# Reworking a nanobody against the arginine-rich face of an oxidoreductase

The binder covers a patch of helix and loop surface rich in arginine, with a glycine-containing loop beside it and a few greasy and aromatic side chains between the charges. Such a surface offers exposed backbone to hydrogen-bond, positive charge to neutralize and flat areas to pack against. The target is an oxidoreductase from a Gammaproteobacteria bacterium, possibly one domain of it. The binder is a nanobody, numbered here sequentially along the chain shown.

Target sequence: MRLITTVNGYPERQEIDSIWSGYDEPLRLDDEAPRSKAASSLQIEADALPDAFQPHLETTRLILLHLPVFTDGRPYSLAAMLRQHYRYGGEIRIFGDVRAAQLDHLHRCGINSFVLKEDQDAASALDQIGYFSKWYQPNISA

Starting binder, the first template: DVQLQASGGGSVQAGGSLRLSCVASQNLLSTVERGWYRQVPGSQRERVALIFLDETEYAGSVEGRFTISRDNAKNSIYLQMNNLKPEDSAVYYCRAKLWNEYWGQGTQVTVSS

Predicted complex (target, then binder):
């Protein structure tokens, strides 16, 4: 699987073995009560409600957003809500039907980590990401 | 639209201590990485200390002498600087990182021999 991130302020590409690479296996909100409170990542489905995920925002390093189909707007809205309303500062990683052409829009909604669908062109995805990296330079922040 | 205000800089003799403060304009979650950077004229900013959740990280040159801490009730982070050396002289900037980043205006620290 190919991961593209902007977490360091510039686009980086990696080959990964799991969608949660770099973290522990995620807590899923529809699971039975977890036996461990040490989970560092959370997986959110497109139909997630704030009451279900809000309690985890203070402790979770990674939020995994599932994009079931590229035309589903709910994960975009969830990302924007996490960043703008809840001021979540951790990594937001999107996976599923993630296509290179959508990365600019996904990034503008606050997503900074992208697991590409297997048939997507990673070079095209890096070009999309490379454009918006110029907005992260410290001397330009408004 | 987070604004950061840094303070607590000043002049001190080598071996002395200073405590820097950085206040945010709004309450930020523990998942917002915050930290301190420093810059001397003509050089790039360098990382000094970070705090994320309950974890901290330090540059090797300050480890054991500097301590970063957070007070969520005051929307603030701090840098306790002990056993200061002349090479610690710089402008110190605080930073908050979301998917974008916000910087404080800086506070000057000057350590004389």

On the target, the patch centers on L57 to R61, R83, Y86 to G90, and G110 to N112, with V7 at its edge. In the starting model, the binder's CDR1 lies over E58 and the R87–G90 loop, CDR2 meets T59 and R61, and CDR3 reaches V7, R83 and G110.

Structures and binding effects alike are a prediction model's reasonable guesses; nothing here was measured.

## L29S/T31S

Both mutations fall in CDR1. L29 packed against L57, E58, R87 and Y88 of the target. T31 packed on Y88 and G89, and its side chain hydrogen-bonded to the backbone of G89.

The mutant's affinity for the target was estimated to be far lower than the template's, so the template stayed. The model found no trustworthy placement for it. Serine lacks threonine's methyl group, which may have left too little to pack on Y88 and G89.

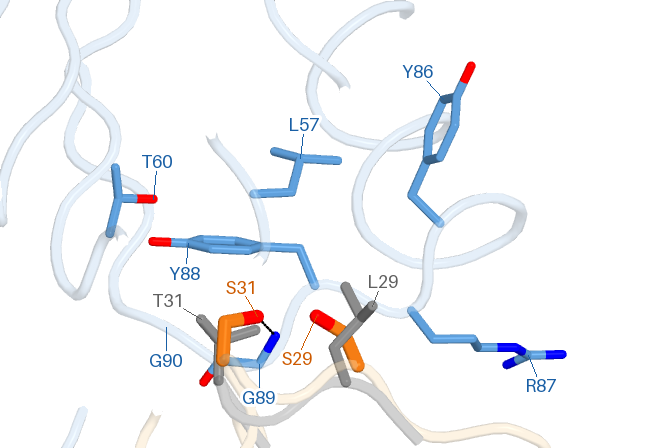
Binder mutations L29S and T31S near target residues L57, Y88 and G89, with the old side chains in gray, the new ones in orange and the target in blue. Only one of the repeated predictions is pictured each time, with dashes for its possible hydrogen bonds; the description keeps to bonds found in a majority of the models.

## L29I/T31G/L53D

L29 and T31 held the contacts just described. L53, in CDR2, packed on the target's T59 and R61.

The predicted effect on binding was strongly unfavorable, and the template was kept. Again no reliable pose emerged. Glycine has no side chain, so T31's hydrogen bond to the G89 backbone could not be replaced, a plausible contributor among three simultaneous changes.

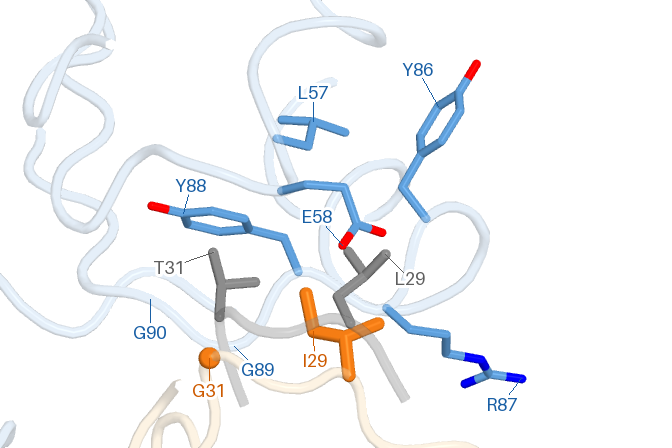
Binder mutations L29I and T31G beside target residues L57, R87, Y88 and G89.

## L29P/L53I/T56P

Here L29 and L53 changed along with T56, a CDR2 residue with no steady contact to the target.

L29P/L53I/T56P: a better binder, by prediction, and the new template. P29 packed only on R87, I53 kept L53's contacts with T59 and R61, and P56 still touched nothing steadily. T31 now hydrogen-bonded through its side chain to the L57 backbone instead of G89's. Contacts alone do not explain the gain; proline's restriction of the CDR1 backbone may have helped.

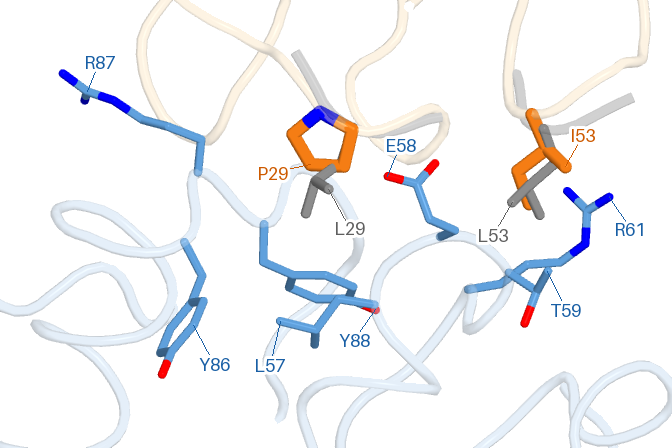
Binder mutations L29P and L53I with target residues L57, T59, R61 and R87.

## I53Y/W99A

I53 packed on T59 and R61. W99, in CDR3, lay across R83, H107, R108 and G110 of the target.

In this model, the pair appeared to leave the binder much worse at binding the target, and the template was unchanged. The binder could not be placed with confidence. Alanine is probably too small to cover the area the tryptophan had filled, though I53Y may share the blame.

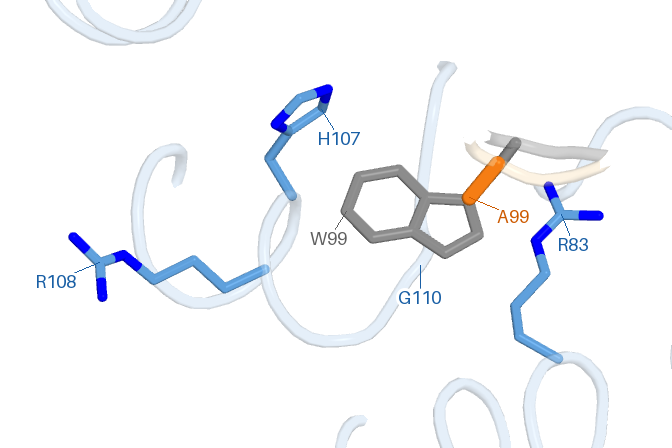
Binder mutation W99A, laid onto the earlier pose, near target residues R83, H107, R108 and G110.

## I53L/L98F/N100K

I53 again sat on T59 and R61. In CDR3, L98 packed on the target's R87, while N100 made only marginal contact with W135.

The mutant was logged as likely a far looser binder than the template, which carried on. No dependable pose came with it, so the contacts cannot say which mutation mattered. Phenylalanine's extra bulk near R87 is one possibility.

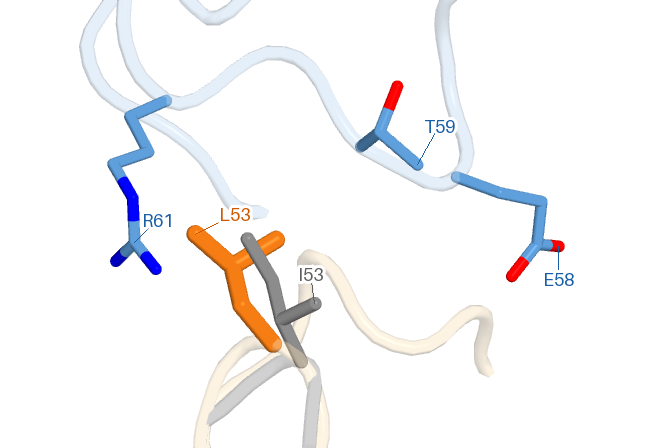
Binder mutation I53L, laid onto the earlier pose, beside target residues E58, T59 and R61.

## P29T/T31I/W99Y

P29 packed on R87, and W99 covered R83, H107, R108 and G110. T31 packed on E58, T59 and Y88, with its side chain hydrogen-bonded to the L57 backbone and its own backbone bonded to that of G90.

On evaluation, this mutant was predicted to bind much more weakly than the template, which was retained. Its placement was unreliable. Isoleucine resembles threonine in shape but has no hydroxyl, so the side-chain hydrogen bond to L57 was probably lost.

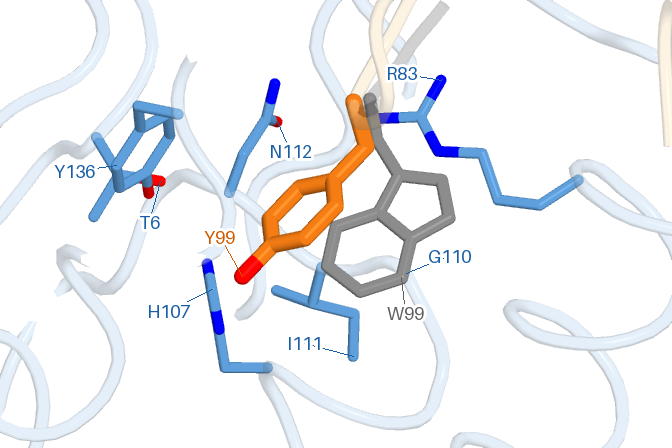
Binder mutation W99Y, laid onto the earlier pose, among target residues R83, H107, G110 and Y136.

## P29W/K97Y

P29 packed on R87. K97, in CDR3, used its side chain to hydrogen-bond to the backbone of the target's V7.

The mutant's affinity was estimated to be far below the template's, and neither mutation was carried forward. The model settled on no convincing pose. Tyrosine's rigid ring may be a poor stand-in for the long, flexible lysine chain that reached V7, but P29W also added considerable bulk.

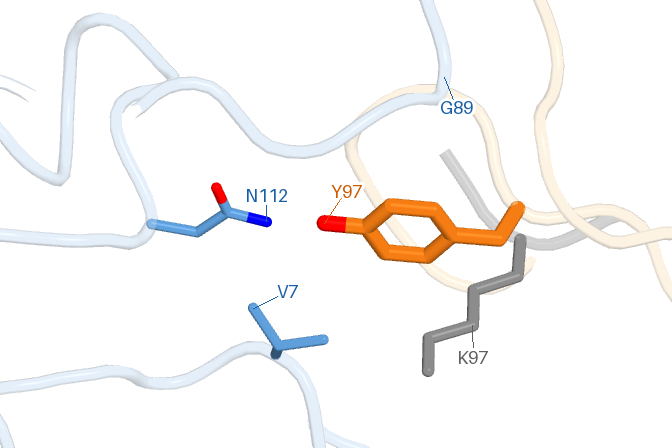
Binder mutation K97Y, laid onto the earlier pose, near target residues V7, G89 and N112.

## Q26D/E101W

Q26, in CDR1, hydrogen-bonded to the target's R87. E101, in CDR3, only grazed Q137.

The predicted effect on binding was unfavorable, though less severely so than a collapse of the pose would suggest, and the template held. D26 formed a salt bridge with R87, and W101 packed on Q137. Elsewhere, S30 lost its side-chain hydrogen bond to E58, and T31 moved its own from the L57 backbone to that of G89. These contacts do not settle why two apparent local gains accompanied weaker predicted binding.

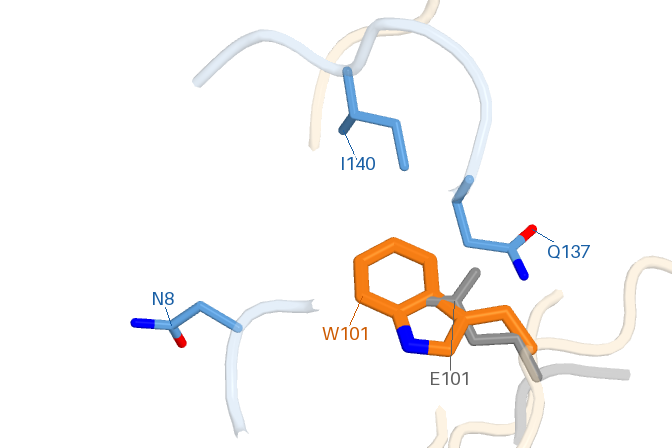
Binder mutation E101W beside target residues N8, Q137 and I140.

## T31Y/E55Y

T31 held its contacts with L57, E58, T59, Y88 and G90. E55, in CDR2, formed a salt bridge with the target's R61.

T31Y/E55Y: a much worse binder, according to the model, so the template stood. No pose could be relied on. Tyrosine carries no negative charge to pair with R61, a likely cost, although the bulk added at position 31 cannot be ruled out.

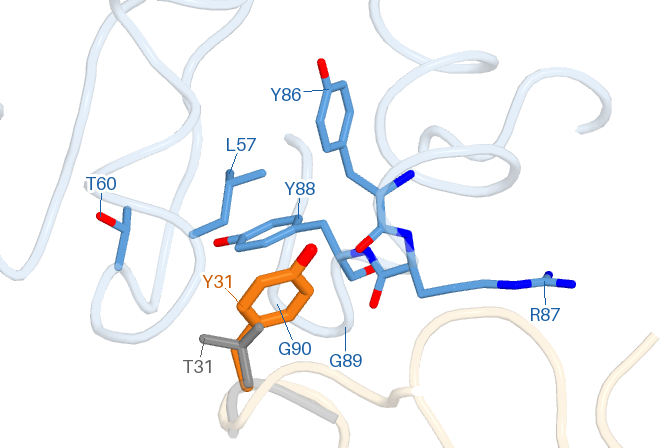
Binder mutation T31Y, laid onto the earlier pose, near target residues L57, Y88, G89 and G90.

## L28M/S30T/W99Y

L28, in CDR1, packed on R87. S30 hydrogen-bonded to E58 through both its backbone and its side chain, and W99 spanned R83, H107, R108 and G110.

In this model, the three mutations appeared to leave the binder much worse at binding the target; the template remained. Yet T30 kept the E58 hydrogen bonds and added one to its backbone, while Y99 packed on R83, H107, G110 and W135 and hydrogen-bonded to H107. Only M28 clearly lost contact, with R87. The listed contacts do not account for so large a drop.

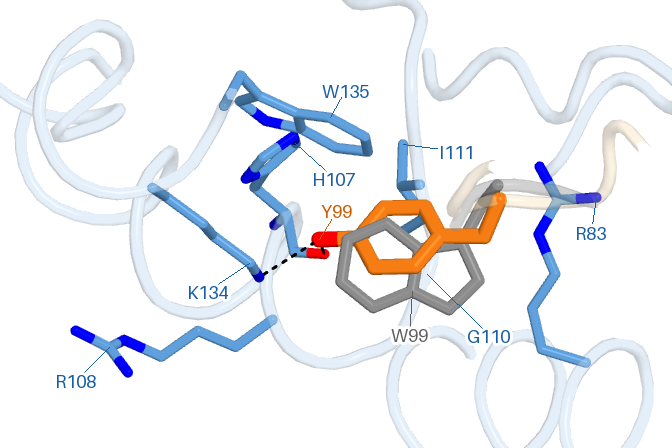
Binder mutation W99Y with target residues R83, H107, G110 and W135.

## L98G/W99L

These neighboring CDR3 mutations replaced L98, which packed on R87, and W99, which lay over R83, H107, R108 and G110.

The mutant was logged as likely a tighter binder than the template, and it became the new one. G98 barely met G89, and L99 packed only on R83. T31's side chain returned to the G89 backbone, and S30 gained a hydrogen bond to that of E58. With fewer CDR3 contacts, the gain is not obvious; leucine may keep a greasy surface on R83 with less bulk than tryptophan.

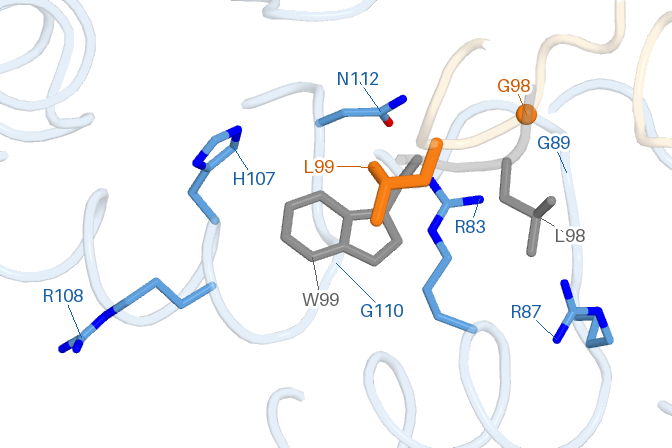
Binder mutations L98G and W99L near target residues R83, R87, G89 and G110.

## L28I/I53K/E55L

In the current template, L28 barely reached R87 and E55 only brushed R61, while I53 packed on T59 and R61.

On evaluation, this mutant was predicted to bind far more weakly than the template, which was kept. It had no credible pose. I53K adds a positive charge near R61 and E55L removes a negative one, so charge repulsion is a reasonable suspect.

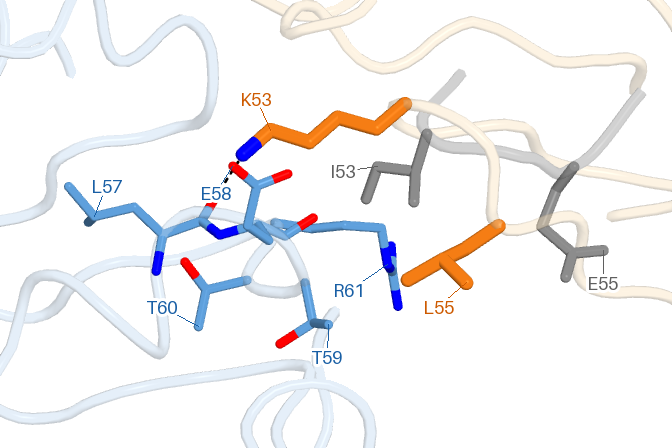
Binder mutations I53K and E55L facing target residues E58, T59 and R61.

## S30K/V32H

S30 hydrogen-bonded to E58 through both backbone and side chain. V32, also in CDR1, made slight contact with R87 and G89.

The mutant's affinity was estimated to be higher than the template's, and both mutations were carried forward. K30 merely skimmed E58, giving up the serine's hydrogen bonds, while H32 packed on G89. Histidine's larger, flat ring probably suits the glycine surface better than valine, though the two mutations were not separated.

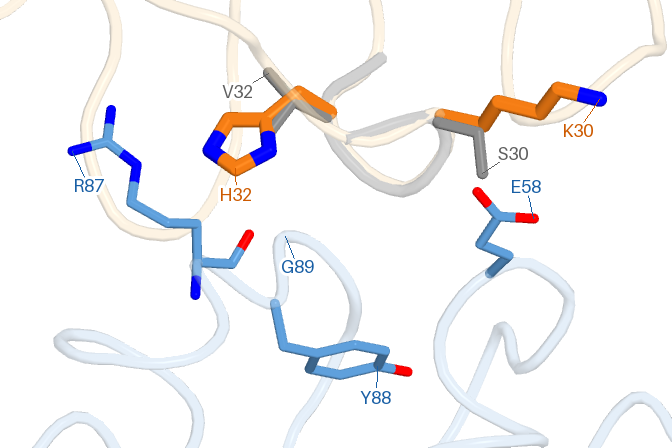
Binder mutations S30K and V32H near target residues E58, R87, Y88 and G89.

## T31K/H32Q/K97N

T31 packed on E58, Y88 and G89 and hydrogen-bonded through its side chain to the G89 backbone. H32 packed on G89, and K97 still held the V7 backbone.

The predicted effect was strongly unfavorable, leaving the template in place. The model offered no firm pose. Asparagine is much shorter than lysine and may not reach V7, but any of the three mutations could have contributed.

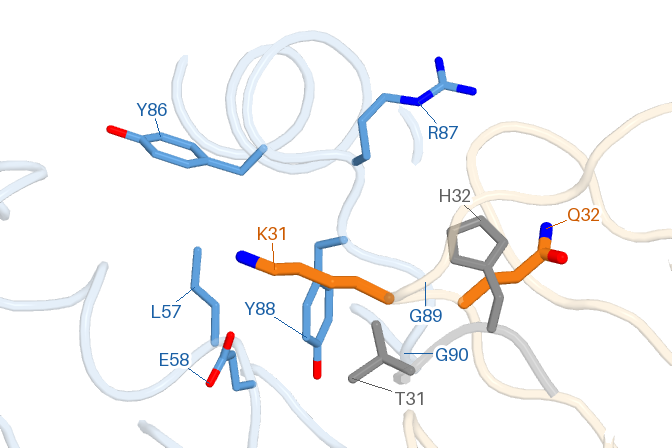
Binder mutations T31K and H32Q beside target residues E58, R87, Y88 and G89.

## H32E/G98S

H32 packed on G89, and G98 lay close to the same residue with little contact.

H32E/G98S: a much worse binder, as modelled, and the template was unchanged. Its pose could not be trusted. Glutamate lacks the aromatic ring that had covered G89, a possible reason, although G98S also added a side chain nearby.

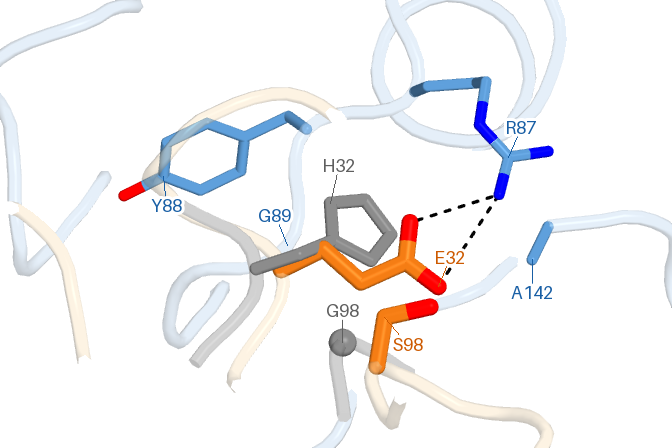
Binder mutations H32E and G98S near target residues R87, Y88 and G89.

## T31M/I53L/L99P

T31 and I53 held their established contacts, and L99 packed on R83, G110 and N112.

In this model, the mutations appeared to leave the binder much worse at binding the target, so the template was retained. No secure placement was found. Methionine lacks threonine's hydroxyl, so the side-chain hydrogen bond to G89 was probably lost; I53L and L99P remain possible contributors.

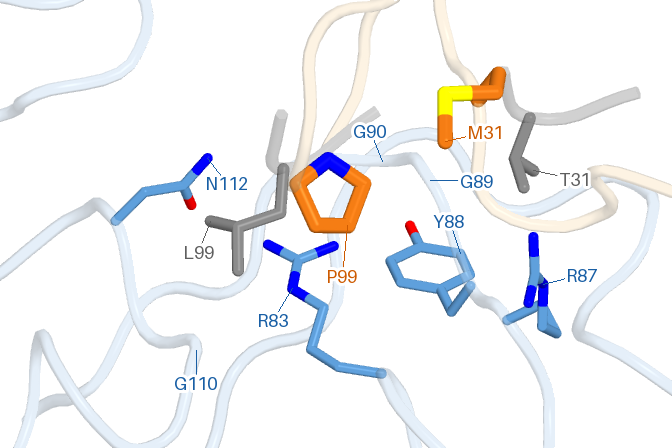
Binder mutations T31M and L99P, laid onto the earlier pose, near target residues R83, Y88, G89 and G110.

## The best design

The best design was the S30K/V32H mutant, which also carries L29P, L53I, T56P, L98G and W99L. It was predicted to bind far better than the starting binder, with moderate confidence in its interface.

Final binder: DVQLQASGGGSVQAGGSLRLSCVASQNLPKTHERGWYRQVPGSQRERVALIFIDEPEYAGSVEGRFTISRDNAKNSIYLQMNNLKPEDSAVYYCRAKGLNEYWGQGTQVTVSS

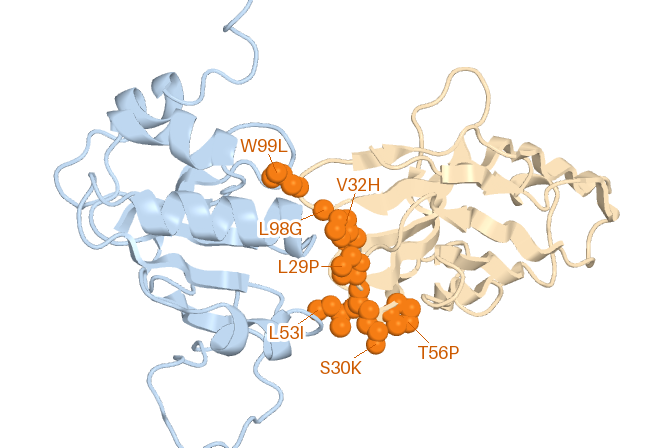
The whole final complex, with the target in pale blue, the binder in pale orange and the side chains that differ from the start as orange spheres.

## What this target wants from a binder

The predictions favor a compact CDR1 over the R87–G90 loop. Position 31 looks most demanding: serine, glycine, isoleucine, tyrosine, lysine and methionine all appeared in much weaker mutants, so threonine, small yet able to both pack and hydrogen-bond, is the safest choice. Proline at 29 and histidine at 32 belong to the best design. Their tested replacements fared badly, but always alongside other mutations.

In CDR2, the predictions favor a negative charge at 55 to face R61 and a nonpolar side chain at 53 against T59 and R61. Isoleucine is the choice at 53; leucine served in the starting binder, while aspartate, tyrosine and lysine appeared only in failed combinations.

In CDR3, lysine at 97 is worth keeping for its reach to V7. Leucine at 99, paired with glycine at 98, was favored over the original tryptophan; alanine, tyrosine and proline at 99 all came in weaker mutants.

Avoid removing the acid opposite R61, adding positive charge beside it, or disturbing T31. Nor should contacts simply be counted: Q26D/E101W and L28M/S30T/W99Y gained interactions yet were predicted to bind less well. Because every mutant combined several mutations, these preferences would be best checked one residue at a time.